# Mutational steps on a minibinder for a rubredoxin-like protein

The target is a rubredoxin-like domain-containing protein from Weeksellaceae.

Target sequence: MIEYNCRVCGFNIFPDEFWEDESPTYLICPCCGCESGNDDYKIDSIKQYRDIWISKGAKWFNPKEIPEDWHLEEQLEKIPTKFR

Starting minibinder: NKLTSSERAFLKAIKGIFKKIRNENYQGALRIISLVQERNPDMSEENKRILDFLEKISSKLLIEYAKREGLSLQ

Folding the sequences together gives this model.
């Protein structure tokens, strides 16, 4: 199973990959800054990272990559259910 | 011959390390190496040697990068 969506914030990095099965790619999400394999290995770590990121205003790690018409609530809906 | 899940995981780590090096993010490369070593203490001796080699190269490149940046500040 290939994971294209960030476990923390739901950002879709296609055609790159965040995970294949239990194997991270160590890519950094340009939205929340989460590093695959470092910050998103355990569910408790995922939820903690997300809570902190949202509490600080859900700012983009790489602001130059913000899509047009980006909305936080729409992106959070893309988080796979098992990581919410 | 199909790769095992362990072999695929190691190759993904190697790919990530090279991507960090290509982008001159040598600290990021060293971070991935450390994480892989920590989470796979019983990896093959061959894979241990590969990571040791990449750690040495990344450390050398980090030192050279710091020297280059210091020269640019003069």
């Amino acid at each position: 199973m290939i994971e294209y969506n960030c476990r923390v914030c739901g950002f879709n990095i296609f055609p790159d990959e965040f995970w294949e099965d239990e194997s991270p790619t160590y890519l950094i999400c340009p939205c929340c800054g989460c590093e695959s394999g470092n910050d998103d290995y355990k569910i408790d770590s995922i939820k903690q990272y997300r809570d902190i990121w949202i509490s600080k205003g859900a700012k983009w790690f790489n602001p130059k990559e913000i899509p047009e018409d980006w909305h936080l609530e729409e992106q959070l809906e893309k988080i796979p259910t098992k990581f919410r | 011959n199909k790769l095992t899940s362990s072999e695929r995981a190691f190759l993904k780590a190697i790919k990530g390390i090279f991507k960090k090096i290509r982008n001159e993010n040598y600290q990021g490369a060293l971070r991935i190496i450390s994480l892989v070593q920590e989470r796979n203490p019983d990896m093959s001796e061959e894979n241990k040697r590969i990571l040791d080699f990449l750690e040495k190269i990344s450390s050398k490149l980090l030192i050279e990068y710091a020297k280059r940046e210091g020269l640019s500040l003069q």

All structures and outcomes here are computed predictions, and none has been tested experimentally.

## Step 1: Lys19Phe, Lys20Glu, Ile32Gln

The binder's Lys19 and Lys20 lie in helix 1 and its Ile32 in helix 2. None has assignable contacts, because the starting design, the first incumbent, is not reliably placed on the target. The triple mutant is predicted to bind worse, and its placement is also uncertain.

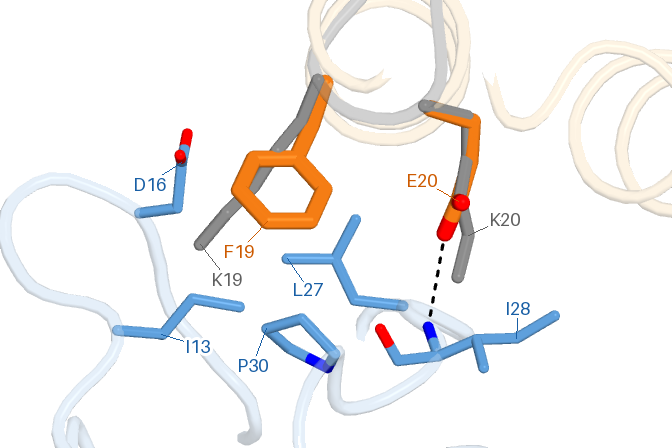
Lys19Phe and Lys20Glu near target Leu27 and Ile28, with the old binder overlaid on the new pose (old side chains gray, new ones orange, target residues blue). Throughout, dashed lines are the polar contacts of just the one model drawn; the text goes by what most predictions agree on, which may be fewer bonds.

## Step 2: Arg8Lys, Lys12Gly, Arg39His

These mutations replace two basic residues in helix 1 and one in helix 2, all without known partners. Together they are expected to reduce affinity. No dependable pose emerges to explain why.

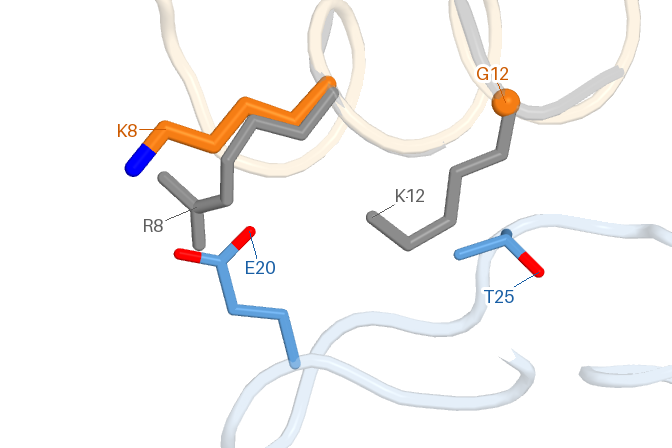
Lys12Gly and Arg8Lys with target Glu20 and Thr25, the old binder overlaid on the new pose.

## Step 3: Ala9Leu

Ala9, in helix 1, has no established contact. The leucine variant underperforms in silico. Its added hydrophobic bulk does not settle the binder onto a site.

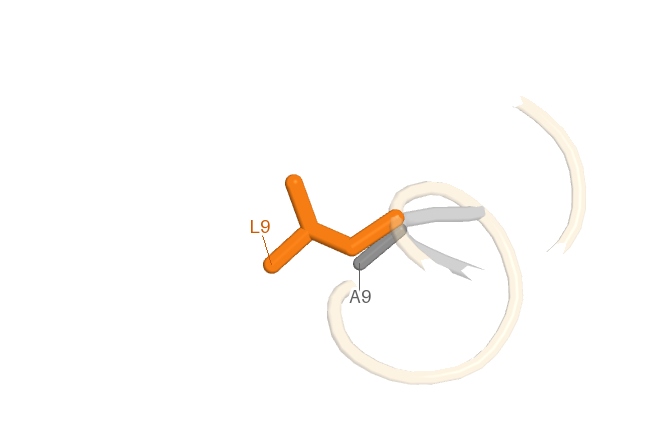
Ala9Leu, with the old binder overlaid on the new pose and no target residue close enough to draw.

## Step 4: Leu35Phe

An aromatic ring replaces Leu35 in helix 2, whose partners are undefined. The mutation is predicted to impair binding, and the pose stays unresolved.

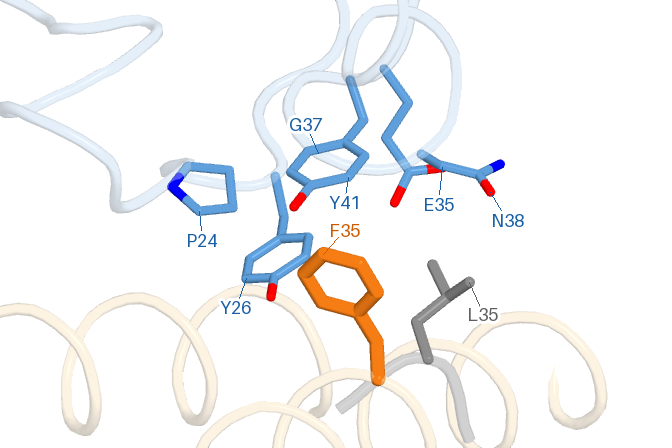
Leu35Phe with target Tyr26, Gly37, Asn38 and Tyr41.

## Step 5: Ala9Ser, Lys19Ala, Leu35Phe

Phenylalanine at position 35 is now paired with small residues at two helix 1 positions, also without assigned contacts. This combination is predicted to destabilize the complex. No reliable interface forms, so the cause is unclear.

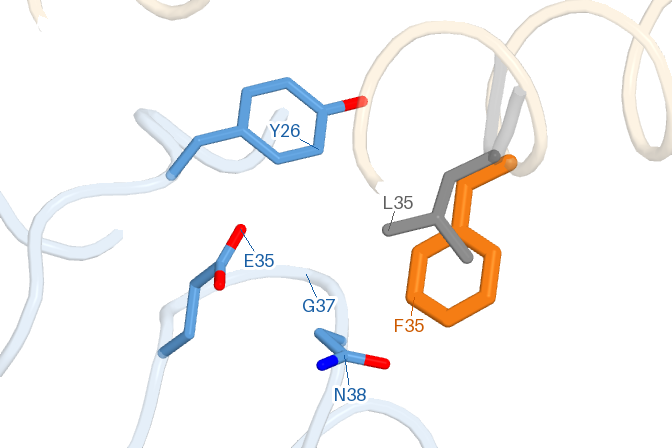
Leu35Phe with target Tyr26, Glu35, Gly37 and Asn38.

## Step 6: Arg8Gln, Ala9Leu, Ala13Leu

Helix 1 loses a charge and gains two leucines, at positions with no known partners. The variant is predicted to bind worse and still lacks a credible pose. The starting design remains the incumbent.

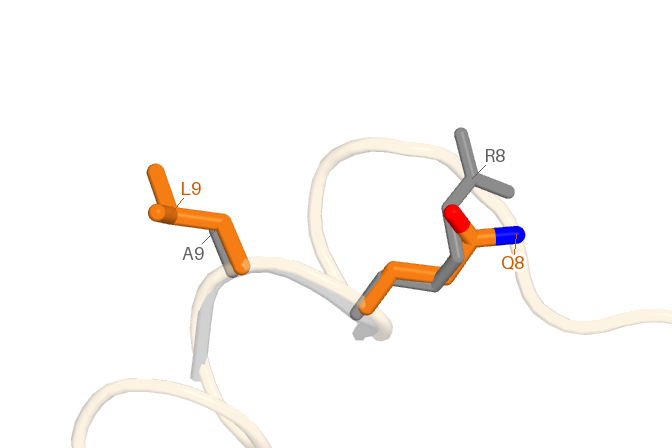
Arg8Gln and Ala9Leu, with the old binder overlaid on the new pose and no target residue within drawing range.

## Step 7: Lys12Leu

Lys12, in helix 1, has no defined contact. Replacing it with leucine is predicted to improve binding, and the variant becomes the incumbent. The binder now adopts a well-defined pose, with Leu12 resting against target loop residues Glu20 and Ser23. A compact nonpolar side chain probably fits this surface better than a flexible lysine, despite the nearby negative charge.

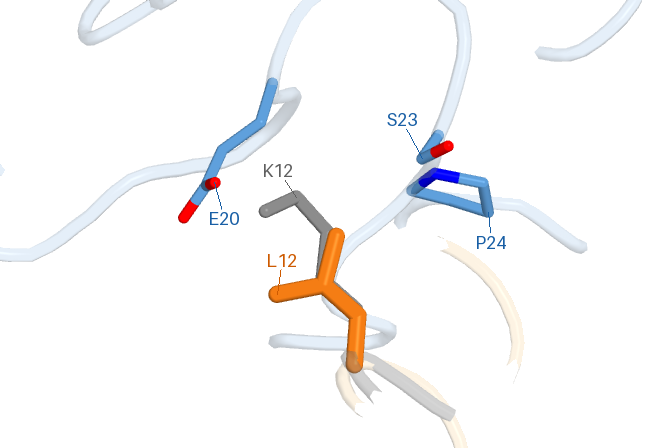
Lys12Leu with target Glu20, Ser23 and Pro24.

## Step 8: Gly16Gln

The binder's Gly16, in helix 1, just grazes target Thr25. Glutamine here is expected to reduce affinity. The pose becomes uncertain, perhaps because the helix passes too close to the target to admit a long side chain.

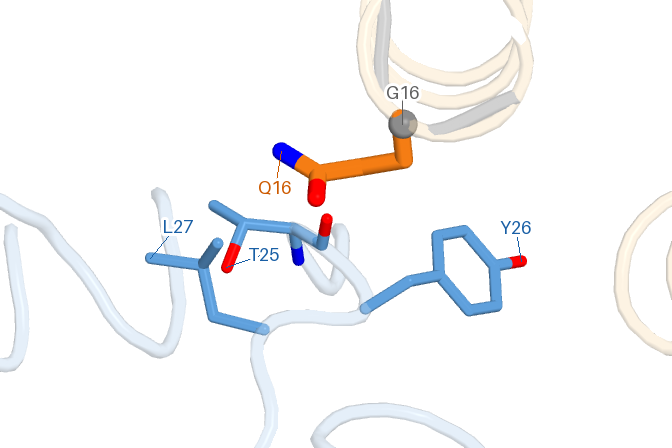
Gly16Gln with target Thr25, Tyr26 and Leu27, the variant overlaid on the incumbent's pose.

## Step 9: Arg39His

In helix 2, Arg39 hydrogen-bonds to the backbone of target Gly37 and lies against target Tyr41. Relative to the incumbent, the histidine variant underperforms in silico. It cannot be placed reliably, suggesting that in these surroundings histidine alone does not replace arginine's contacts.

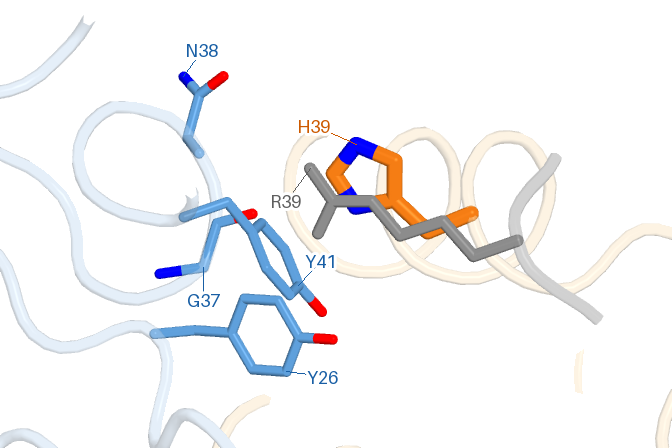
Arg39His with target Tyr26, Gly37, Asn38 and Tyr41.

## Step 10: Arg39Tyr

The same arginine, with its contacts to target Gly37 and Tyr41, gives way to a larger ring. The mutation is predicted to destabilize the complex. No firm pose remains; tyrosine may be poorly shaped to preserve the backbone hydrogen bond.

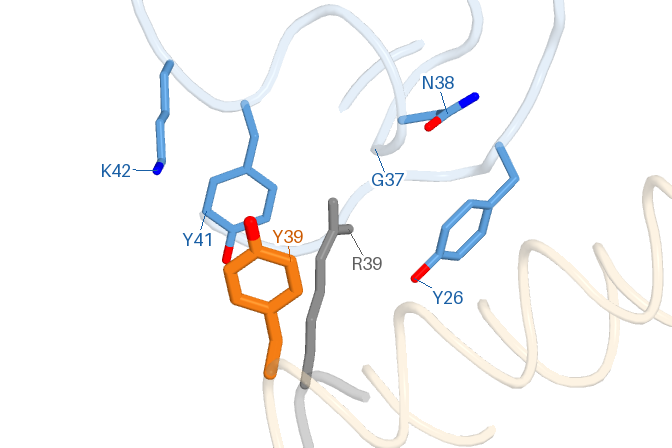
Arg39Tyr with target Gly37, Asn38, Tyr41 and Lys42.

## Step 11: Lys20Arg

Lys20 in helix 1 forms a salt bridge with Glu35, on a target strand. Arginine keeps the charge but is expected to reduce affinity sharply. The defined pose is lost, so the site may depend on lysine's reach and smaller tip as well as its charge.

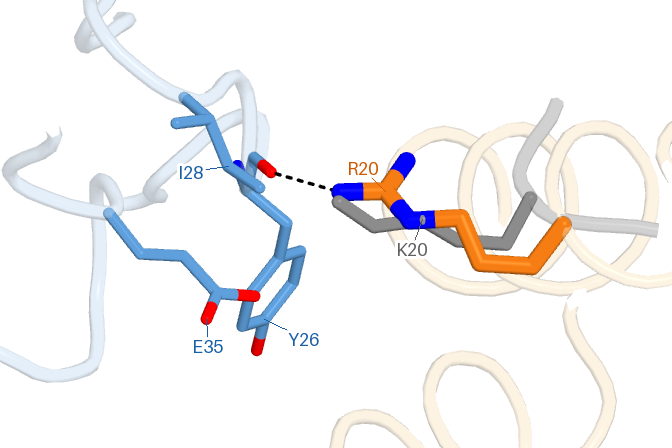
Lys20Arg with target Tyr26, Ile28 and Glu35.

## Step 12: Ala13Val, Ile32Met, Val36Ala

All three binder residues meet Tyr26 on a target strand: Ile32 packs against it, while Ala13 and Val36 only brush it. The variant is predicted to bind worse. Its placement is unreliable, possibly because the fit around the tyrosine is disturbed, but no single mutation can be blamed.

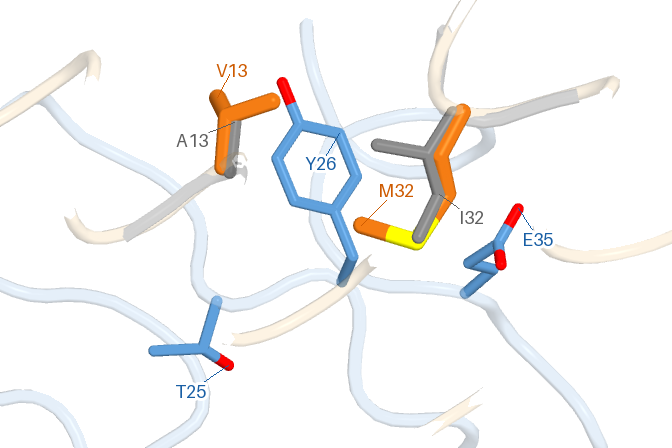
Ile32Met and Ala13Val with target Thr25, Tyr26 and Glu35, the variant overlaid on the incumbent's pose.

## Step 13: Lys19Arg

Lys19 in helix 1 lies against Leu27 on a target strand. The arginine variant outperforms in silico and becomes the incumbent, retaining Lys12Leu. Arg19 also packs against target Leu27, so the contacts do not explain the gain. Its broader tip may cover that surface better.

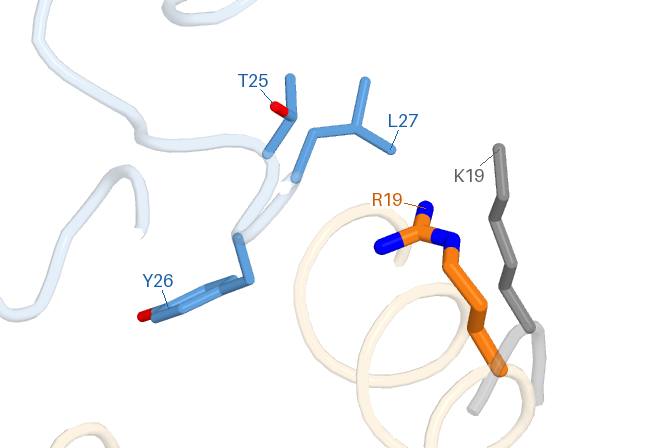
Lys19Arg with target Thr25, Tyr26 and Leu27.

## Step 14: Arg8Lys, Leu12Asn, Arg19Leu

In the incumbent, Arg8 forms a salt bridge with target Glu20, Leu12 leans on the same glutamate, and Arg19 contacts target Leu27. Changing all three is predicted to impair binding severely. The pose is no longer defined. Removing both previously favorable residues is a plausible cause, though their effects cannot be separated from Arg8Lys.

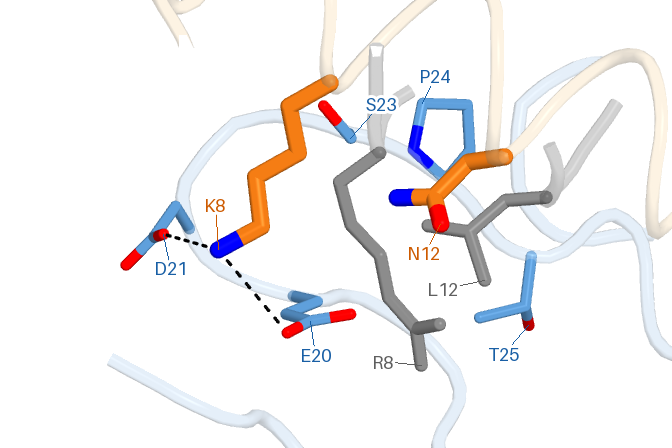
Leu12Asn and Arg8Lys with target Glu20, Asp21 and Ser23.

## Step 15: Val36Ala, Glu38Met, Arg39His

In helix 2, Val36 lightly touches target Tyr26, Glu38 has no persistent contact, and Arg39 engages target Gly37 and Tyr41. The combination is expected to enhance affinity greatly, and all three mutations enter the incumbent.

Ala36 still grazes target Tyr26, while Met38 packs against target Tyr41. His39 keeps the hydrogen bond to the target's Gly37 backbone and contacts its Pro24, Gly37 and Tyr41. The binder's unchanged Leu35 gains contacts with target Tyr26 and Gly37.

Smaller side chains at 36 and 39 may let the helix sit closer, with methionine adding nonpolar contact. No mutation can take sole credit. Arg39His alone and Val36Ala in another combination were both predicted to be unfavorable, so context appears to matter.

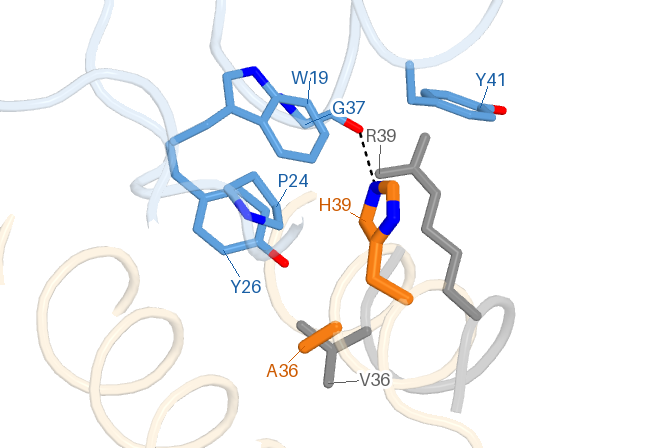
Arg39His and Val36Ala with target Pro24, Tyr26, Gly37 and Tyr41, the old binder overlaid on the new pose.

## Step 16: Leu35Tyr

The binder's Leu35 now nestles against target Tyr26, Gly37 and Asn38. Tyrosine is predicted to destabilize the complex substantially. The pose becomes unreliable, probably because a rigid ring fits this space poorly. Phenylalanine also fared worse here, although in a design with no settled pose.

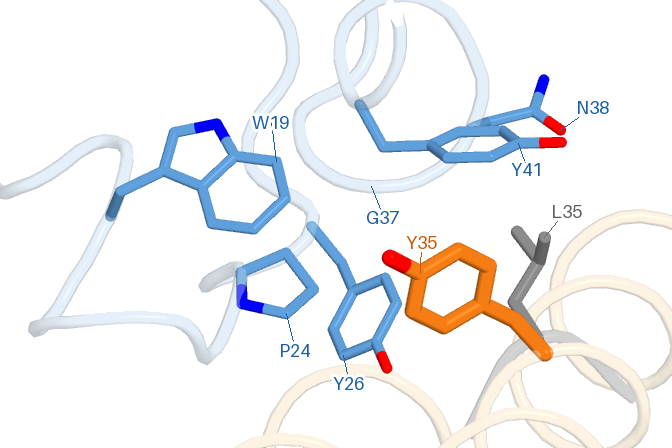
Leu35Tyr with target Tyr26, Gly37, Asn38 and Tyr41.

## Step 17: Ala13Val, Arg19Leu, Ala36Ile

Binder Ala13 and Ala36 both skim target Tyr26. Arg19 packs against target Leu27 and, in this incumbent, hydrogen-bonds to the target's Thr25 backbone. The variant is predicted to bind far worse and has no dependable pose. Leucine cannot make that side-chain hydrogen bond, and the two branched residues may crowd the tyrosine; either could contribute.

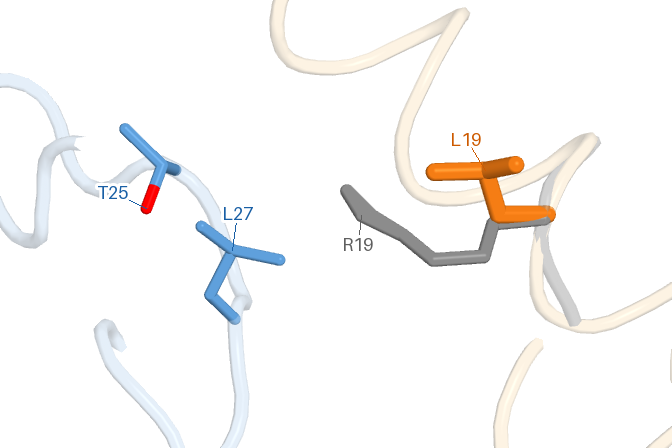
Arg19Leu with target Thr25 and Leu27, the variant overlaid on the incumbent's pose.

## The resulting design

The best design comes from step 15 and carries Lys12Leu, Lys19Arg, Val36Ala, Glu38Met and Arg39His. It has a confidently modelled interface and is predicted to bind far better than the starting design.

Final sequence: NKLTSSERAFLLAIKGIFRKIRNENYQGALRIISLAQMHNPDMSEENKRILDFLEKISSKLLIEYAKREGLSLQ

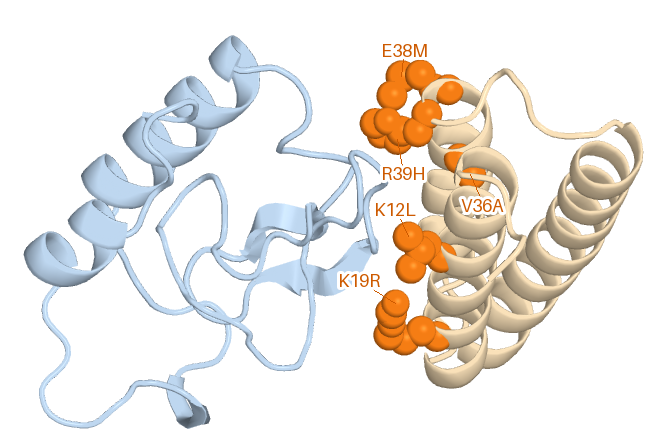
The whole final complex, with the target pale blue, the binder pale orange and side chains that differ from the start as orange spheres.

## What the predictions favor

On helix 1, the predictions favor leucine at position 12 against target Glu20 and Ser23, and arginine at 19 against target Leu27 and the Thr25 backbone. Single mutations support both choices. Basic binder residues meet the target's acidic groups: Arg8 pairs with Asp21 in the final model, while Lys20 and helix 2's Arg31 both pair with Glu35.

On helix 2, the favored surface is largely nonpolar. Ile32 and Leu35 pack against target Tyr26, with Leu35 also reaching target Gly37 and Asn38. Ala36, Met38 and His39 are favored as a set, covering target Tyr41 and hydrogen-bonding to the target's Gly37 backbone.

The predictions argue against glutamine at binder position 16, arginine at 20, aromatic rings at 35, and tyrosine or an unaccompanied histidine at 39. Larger residues at 13 and 36 and leucine at 19 also look unfavorable, although they appear only in combinations.